User: A tyrosine on one strand of my target, a DUF4364 family protein, touches both chains of an antibody Fv.

Target: MEQEEIVLCGSSAYTKKFYLNPLFNGLPEGIKEDLNILCVLYTEDIGGTLQLIFDKKGTLNFRTECEDGDFFYDEIGSVLKIKQMQREKTELFESLEMYYRVFFLGEEFTEDKED

Starting Fv: VH: EVQLVESGGGLVQPGGSLRLSCAASGFTDNPSSTNWVRQAPGKGLEWVGEILVVGSSSTTHYAESVKGRFTISRDDSKNSLYLQMNSLKTEDTAVYYCARVEYPSNFFKNGGAIMGPWGQGTTVTVSS VL: DIVMTQTPLSLSVTPGQPASISCKSSQSLNLYNSFTYLNWVLQKPGQSPQRLIYEVSNRYSGVPDRFSGSGSGTDFTLKISRVEAEDVGVYYCMQIYERLTFGQGTKLEIK

Backbone model:
Amino acid sequence: MEQEEIVLCGSSAYTKKFYLNPLFNGLPEGIKEDLNILCVLYTEDIGGTLQLIFDKKGTLNFRTECEDGDFFYDEIGSVLKIKQMQREKTELFESLEMYYRVFFLGEEFTEDKED
Amino acid sequence: EVQLVESGGGLVQPGGSLRLSCAASGFTDNPSSTNWVRQAPGKGLEWVGEILVVGSSSTTHYAESVKGRFTISRDDSKNSLYLQMNSLKTEDTAVYYCARVEYPSNFFKNGGAIMGPWGQGTTVTVSS
Amino acid sequence: DIVMTQTPLSLSVTPGQPASISCKSSQSLNLYNSFTYLNWVLQKPGQSPQRLIYEVSNRYSGVPDRFSGSGSGTDFTLKISRVEAEDVGVYYCMQIYERLTFGQGTKLEIK
Repeated sequence: MEQEEIVLCGSSAYTKKFYLNPLFNGLPEGIKEDLNILCVLYTEDIGGTLQLIFDKKGTLNFRTECEDGDFFYDEIGSVLKIKQMQREKTELFESLEMYYRVFFLGEEFTEDKED
Repeated sequence: EVQLVESGGGLVQPGGSLRLSCAASGFTDNPSSTNWVRQAPGKGLEWVGEILVVGSSSTTHYAESVKGRFTISRDDSKNSLYLQMNSLKTEDTAVYYCARVEYPSNFFKNGGAIMGPWGQGTTVTVSS
Repeated sequence: DIVMTQTPLSLSVTPGQPASISCKSSQSLNLYNSFTYLNWVLQKPGQSPQRLIYEVSNRYSGVPDRFSGSGSGTDFTLKISRVEAEDVGVYYCMQIYERLTFGQGTKLEIK
């Protein structure tokens, strides 16, 4: 219900462009590069637009849209591709959520992670 | 657009303290960075610090020249931001402006960062 | 911090003649982005800064079309096709890519 979303990044098949929110310029360069590649590959494969969005709790969500009448948009492929990305990039997304919670939500993280 | 009005400037002795205010004409739900920028007499614009507001959370950053002496805070009930200036030096003499950058979710139309209008400024003079 | 360097620092122009101001940034203003976070502001004598150009080349509402911006990466230019008396003041380039930093300013005067 109450909602304070912050867009991390996004891409568009319509403009063929990628956007990273300047609020996240402090992310490591490797992560910014990975986000660029991930988003662009999605829109090249599926079409439409993709946005990665932090919700109020600091969970990273995927928002996909297409323009009305977009004959080339693959709706079924979109769902399958999102699930695939979530599985394959779990560590990336968990690290992004931790970064956001620490630096934007002010959470303190003192718990050790085991490997 | 959110309009900004600065106030609280005046004459103060070195070592003294002063609190400036930046009053906003309204709200947006967008994350925003409100920045204090100063201009010494006859000089250019110099960034002093910012408060980044995301929902109910806020984070502050400061220029090295003022870190430890200046503090930015917010008061949502008055829709205002403050710059508390302590241990003032003659070098802090300037007109102080607040300036706001918003980060709207419509990334594809406007690029994710939009600067709002500048305020009129408030003058701080640090002199014996 | 991103350093912004303007040239010239002072410019004296005959009314009706063009003017050109250069701005260079110490790093790219569109890294990992398709947008370039370079703005121009004008501070007229005795006034606060006013917004002139956003994202390199877009004029704010009310800005005459004799003002134009161009550039990419780290090199940017503001041009005034025909300078008028009301154009006097100090022009600053600024970036909003990472914090706010400003060029030194270019003072435009009429001969």

How do they meet?

Advisor: That tyrosine, Y19, lies against H:F107 and L:F35. H: and L: mark the binder's heavy and light chains, each numbered sequentially, and target residues have no prefix. All structures and outcomes here are computed predictions, untested by experiment.

User: H:Y103 rests on L23, while L:Y97 lies against N25 and hydrogen-bonds to it through its own backbone. With H:Y103R and L:Y97E, is the complex more or less stable?

Advisor: Much less stable, by prediction. The mutant has no reliable modelled pose, so contacts cannot tell us which swap is responsible.

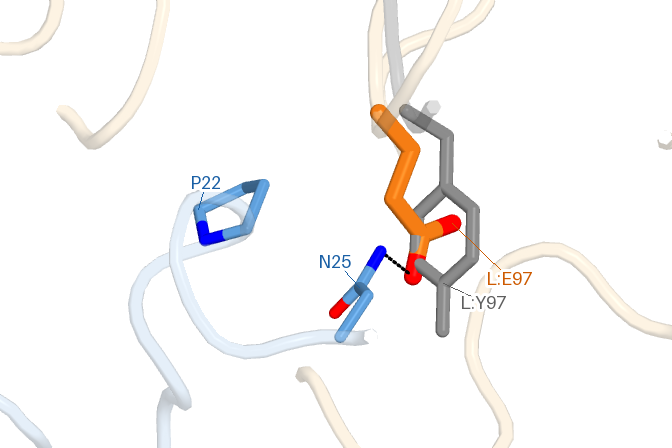
L:Y97E near P22 and N25, with the old side chain gray, the new one orange and target residues blue. Dashes in these pictures mark polar contacts in a single prediction; the text goes by what most predictions agree on, which may be fewer bonds.

User: H:P31 touches I6, H:L52 and H:Y103 touch L23, and L:F35 touches Y19. Do H:P31S, H:L52I, H:Y103F and L:F35G together enhance affinity?

Advisor: No, predicted affinity is comparable, so the start stays. Serine keeps I6, isoleucine keeps L23, and phenylalanine spreads over N21, P22 and L23. Glycine only grazes F18 and Y19, and L:N33 loses L20. Gains and losses may cancel.

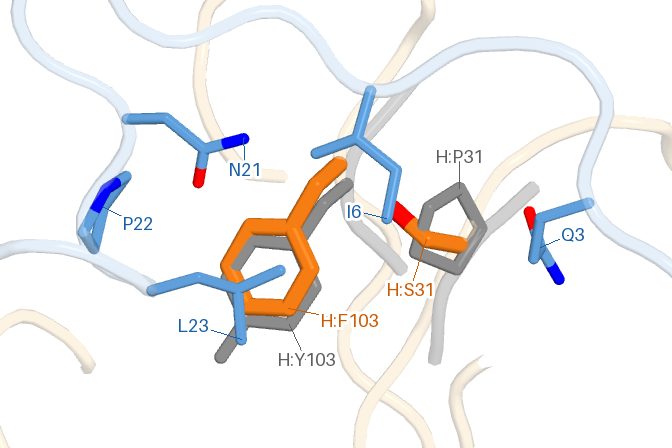
H:Y103F and H:P31S with I6, N21, P22 and L23.

User: H:D29 has no steady partner. Up, down or flat: how does H:D29K affect binding?

Advisor: Flat in the prediction, and it is not kept. Lysine merely brushes E2 and Q3, probably too loosely for its charge to matter.

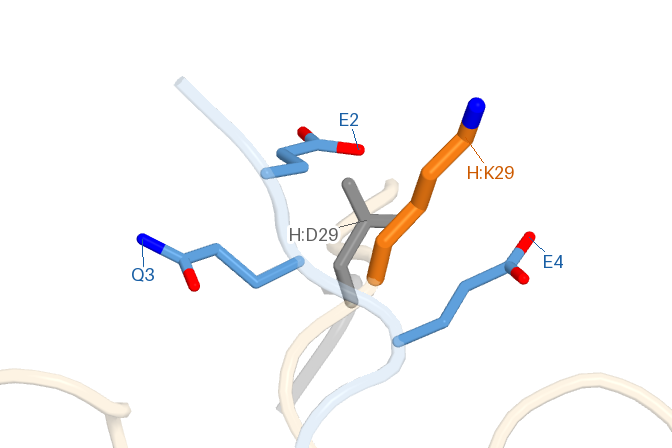
H:D29K beside E2, Q3 and E4.

User: H:A113 just grazes P22. Is binding better after H:A113W, or not?

Advisor: It is predicted to be worse. No dependable pose emerges, though tryptophan may simply be too bulky for this spot.

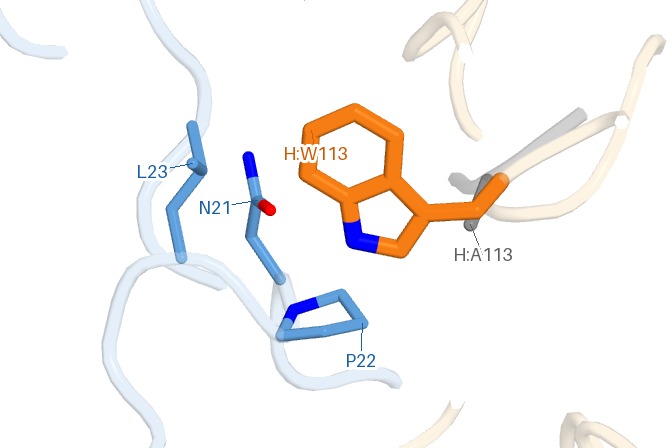
H:A113W beside N21, P22 and L23.

User: Back to L:Y97, which sits against N25. If we make L:Y97E alone, do we lose affinity?

Advisor: No, we gain a great deal of predicted affinity, and this becomes the best design so far. Glutamate keeps the same packing and backbone bond with N25, so local contacts don't explain it. The heavy chain may settle differently: H:P104 now meets V7 and N21, and the H:S105 backbone bond moves from Q51 to R63. The result also points to H:Y103R as the earlier pair's problem, plausibly because it puts a charge against nonpolar L23.

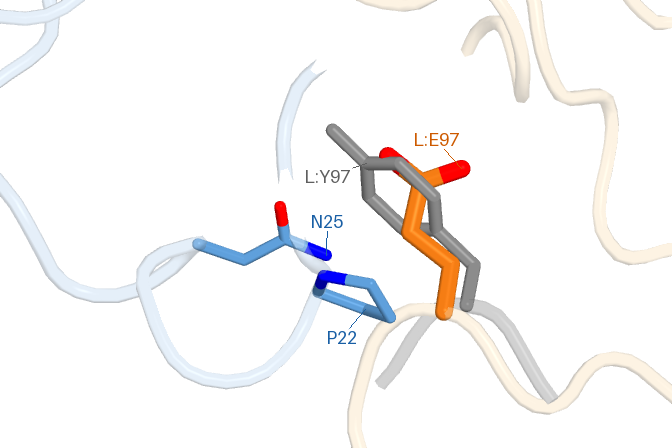
L:Y97E with P22 and N25.

User: H:D29 now skims M1 and E2, and L:E97 holds N25. Do H:D29Y and L:E97Y make the complex more or less stable?

Advisor: Far less stable, as computed. H:Y29 lies on M1 and L:Y97 retains N25, but H:P104 loses V7 and N21. Undoing the glutamate is the likely cause, given its effect alone.

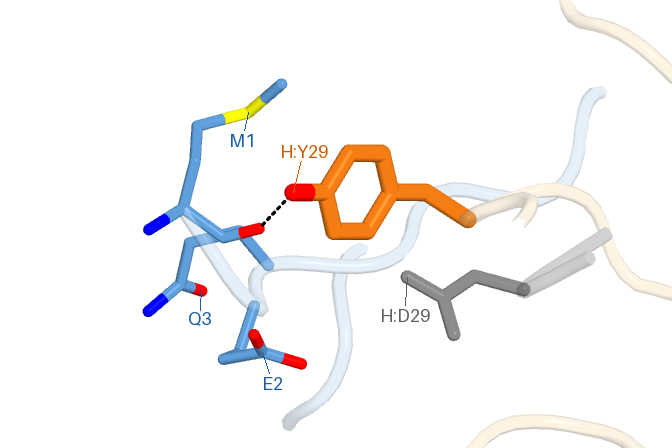
H:D29Y near M1, E2 and Q3.

User: H:P31 meets I6, H:N106 hydrogen-bonds to Q51, L:F35 meets Y19, and H:F108 covers S11, S12, Y19, T49 and Q51. Do H:P31L, H:N106Q, H:F108M and L:F35I enhance affinity over the best design so far?

Advisor: No, expected affinity is greatly diminished. Leucine keeps I6 and isoleucine keeps Y19, but glutamine loses the Q51 bond, and methionine gives up S12 and T49 while reaching G10. The missing bond or the missing flat ring could matter, but neither is isolated.

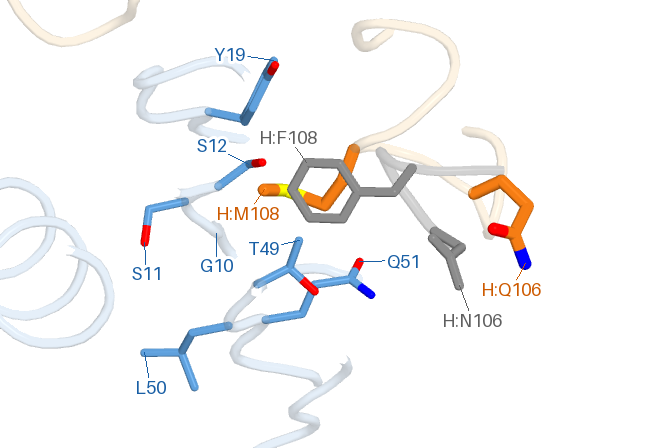
H:F108M and H:N106Q with G10, S11, S12, Y19, T49 and Q51.

User: H:L52 touches L23 and F104, and L:S34 touches K17 and Y19 while bonding to the F18 backbone. With H:N106 and H:F108 placed as before, do H:L52M, H:N106D, H:F108D and L:S34T send binding up, down or flat?

Advisor: Sharply down, in the prediction. There is no trustworthy pose to inspect. Burying aspartate where a ring sat could be costly, although any of these swaps may contribute.

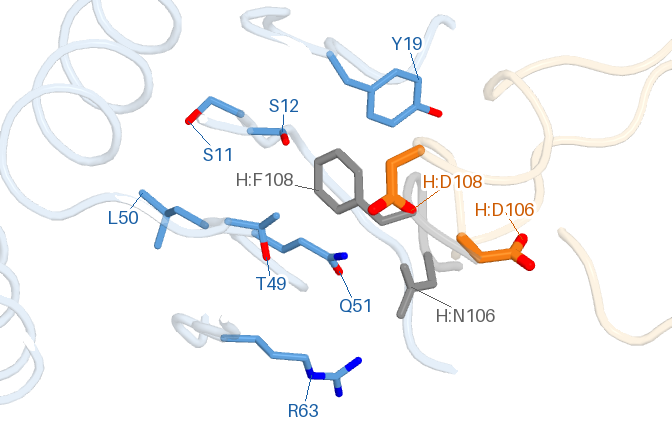
H:F108D and H:N106D near S11, S12, Y19, Q51 and R63.

User: L:N33 lies against Y19 and L20 and bonds to the L20 backbone, while H:F108 covers the patch around S11. Is binding better after H:F108T with L:N33I?

Advisor: No, modelled binding is far worse, and the pose is uncertain. Threonine offers less surface than phenylalanine, and isoleucine's side chain cannot hydrogen-bond, so either could hurt.

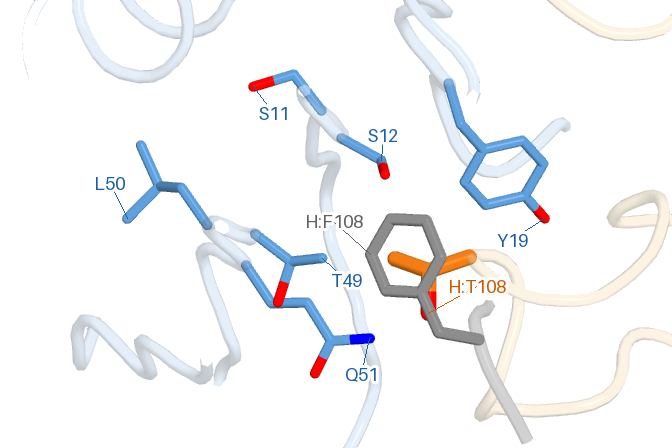
H:F108T with S11, S12, Y19, T49 and Q51.

User: H:L52 contacts L23 and F104, whereas H:T59 hardly reaches the target's F103. If we make H:L52I and H:T59Y, do we lose affinity?

Advisor: No, predicted affinity rises, and both carry forward. Isoleucine only brushes L23, but tyrosine lies against F103 and F104 and hydrogen-bonds to their backbones. H:S57 also bonds to the F104 backbone. This added grip on the helix may explain the pair's gain.

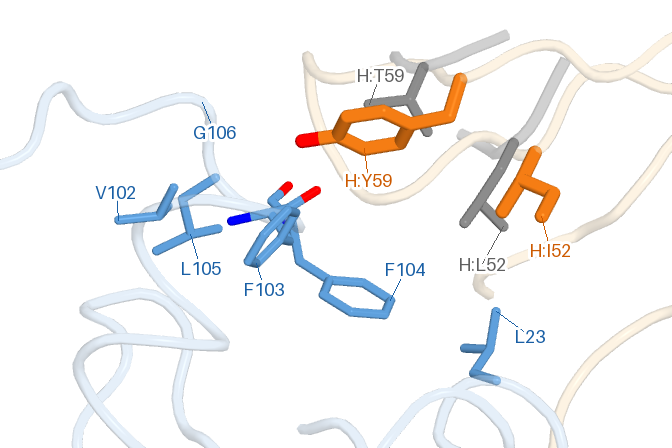
H:T59Y and H:L52I with L23, F103 and F104.

User: L:N30 makes no lasting contact. With L:N30G, is the complex more or less stable?

Advisor: About equally stable, by prediction, so the swap is set aside. Glycine makes no steady contact either, which probably explains the indifference.

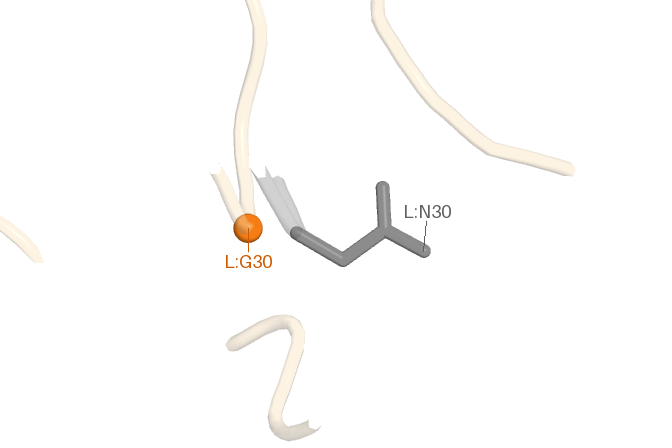
L:N30G, with no target residue close enough to draw.

User: H:F107 nestles among V7, C9, G10, Y19, L20, N21 and Q51, with its backbone bonded to Q51. Does H:F107L enhance affinity?

Advisor: No, computed affinity is greatly diminished. Leucine retains V7, C9, Y19 and the backbone bond but loses the other packing, and H:P104 lets go of V7 and N21. In this setting, leucine may seat the loop less well.

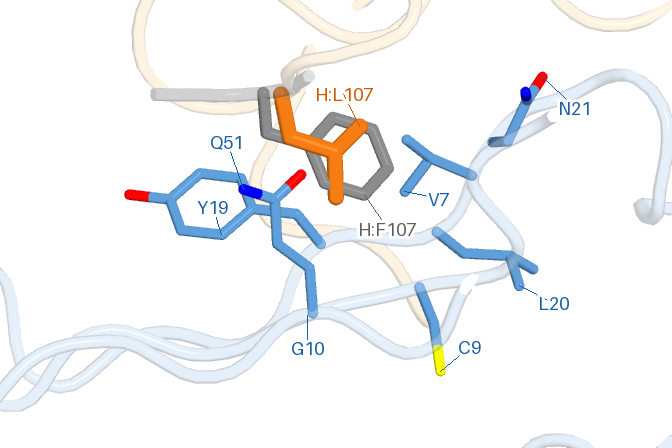
H:F107L among V7, C9, G10, Y19, L20, N21 and Q51.

User: H:Y59 grips F103 and F104, H:F107 fills that same site, and neither L:N30 nor L:L31 has a steady partner. Up, down or flat for H:Y59T, H:F107P, L:N30G and L:L31K together?

Advisor: Predicted binding goes up, making this the best design so far. L:K31 forms a salt bridge with E29, while L:G30 stays out of contact. Threonine keeps only its packing against F104, and proline only V7 and Y19. The new charge pair, or proline stiffening the loop, may outweigh the lost contacts, but no single swap can take the credit.

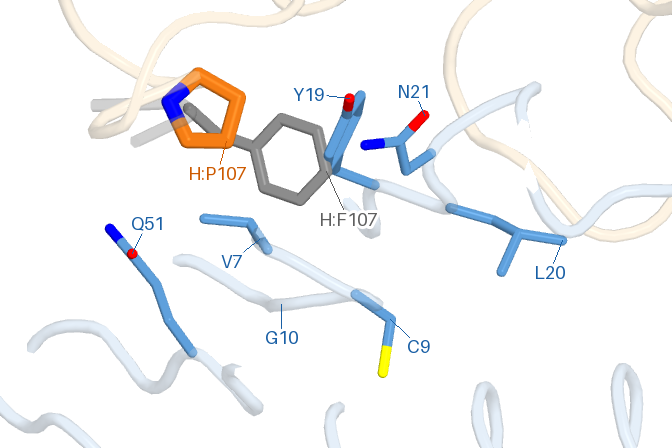
H:F107P with V7, Y19 and neighbouring target residues.

User: L:N33 still touches Y19 and L20 and bonds to the L20 backbone. Is binding better after L:N33S, or not?

Advisor: Not better; it is predicted to be about unchanged, so asparagine stays. Serine bonds to the backbones of F18 and L20, perhaps offsetting the loss of packing, of the H:N106 bond to Q51 and of the E29 salt bridge.

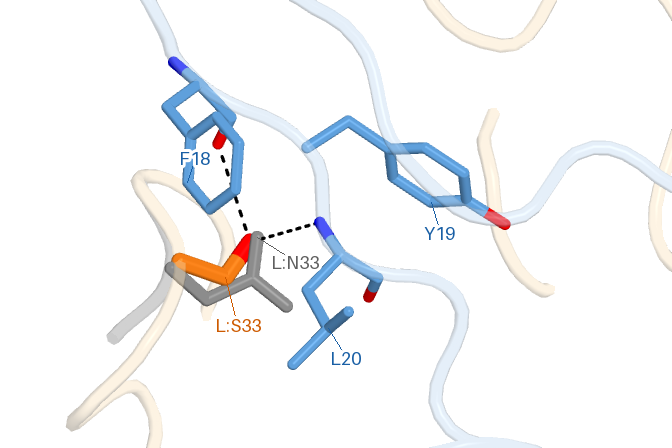
L:N33S beside F18, Y19 and L20.

User: Which design ranks highest overall?

Advisor: The one carrying H:L52I, H:F107P, L:N30G, L:L31K and L:Y97E, which is predicted to bind far better than the start.

Its sequence: VH: EVQLVESGGGLVQPGGSLRLSCAASGFTDNPSSTNWVRQAPGKGLEWVGEIIVVGSSSTTHYAESVKGRFTISRDDSKNSLYLQMNSLKTEDTAVYYCARVEYPSNPFKNGGAIMGPWGQGTTVTVSS VL: DIVMTQTPLSLSVTPGQPASISCKSSQSLGKYNSFTYLNWVLQKPGQSPQRLIYEVSNRYSGVPDRFSGSGSGTDFTLKISRVEAEDVGVYYCMQIEERLTFGQGTKLEIK

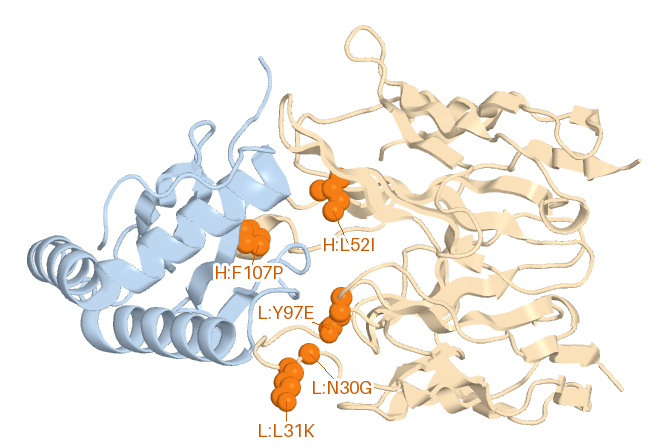
The whole final complex, with the target pale blue, the binder pale orange and side chains that differ from the start as orange spheres.

User: What does this target want from a binder?

Advisor: The predictions favor surrounding Y19 and its neighbouring strands with both chains. On the heavy side, that means the H:F108 ring over G10, S11, S12 and Y19, with the short amide of H:N106 reaching Q51. Every mutant replacing that ring fares far worse, though always alongside other swaps. At H:107, phenylalanine beats leucine, yet proline serves in the best combination, so a ring as large as phenylalanine's is not essential.

On the light side, they favor small polar side chains at L:33 and L:34 that bond to the backbone of F18 and L20. Glutamate at L:97, beside N25, gives the clearest gain from a single swap. Lysine at L:31 complements E29, although its own contribution is not isolated. Around L23, they favor an aromatic residue at H:103 and leucine or isoleucine at H:52.

The predictions argue against bulk at H:113, leucine at H:107 and tyrosine at L:97, and less directly against arginine at H:103 or a small polar or charged residue at H:108. Lone swaps at the fringe, at H:29 or L:30, change little.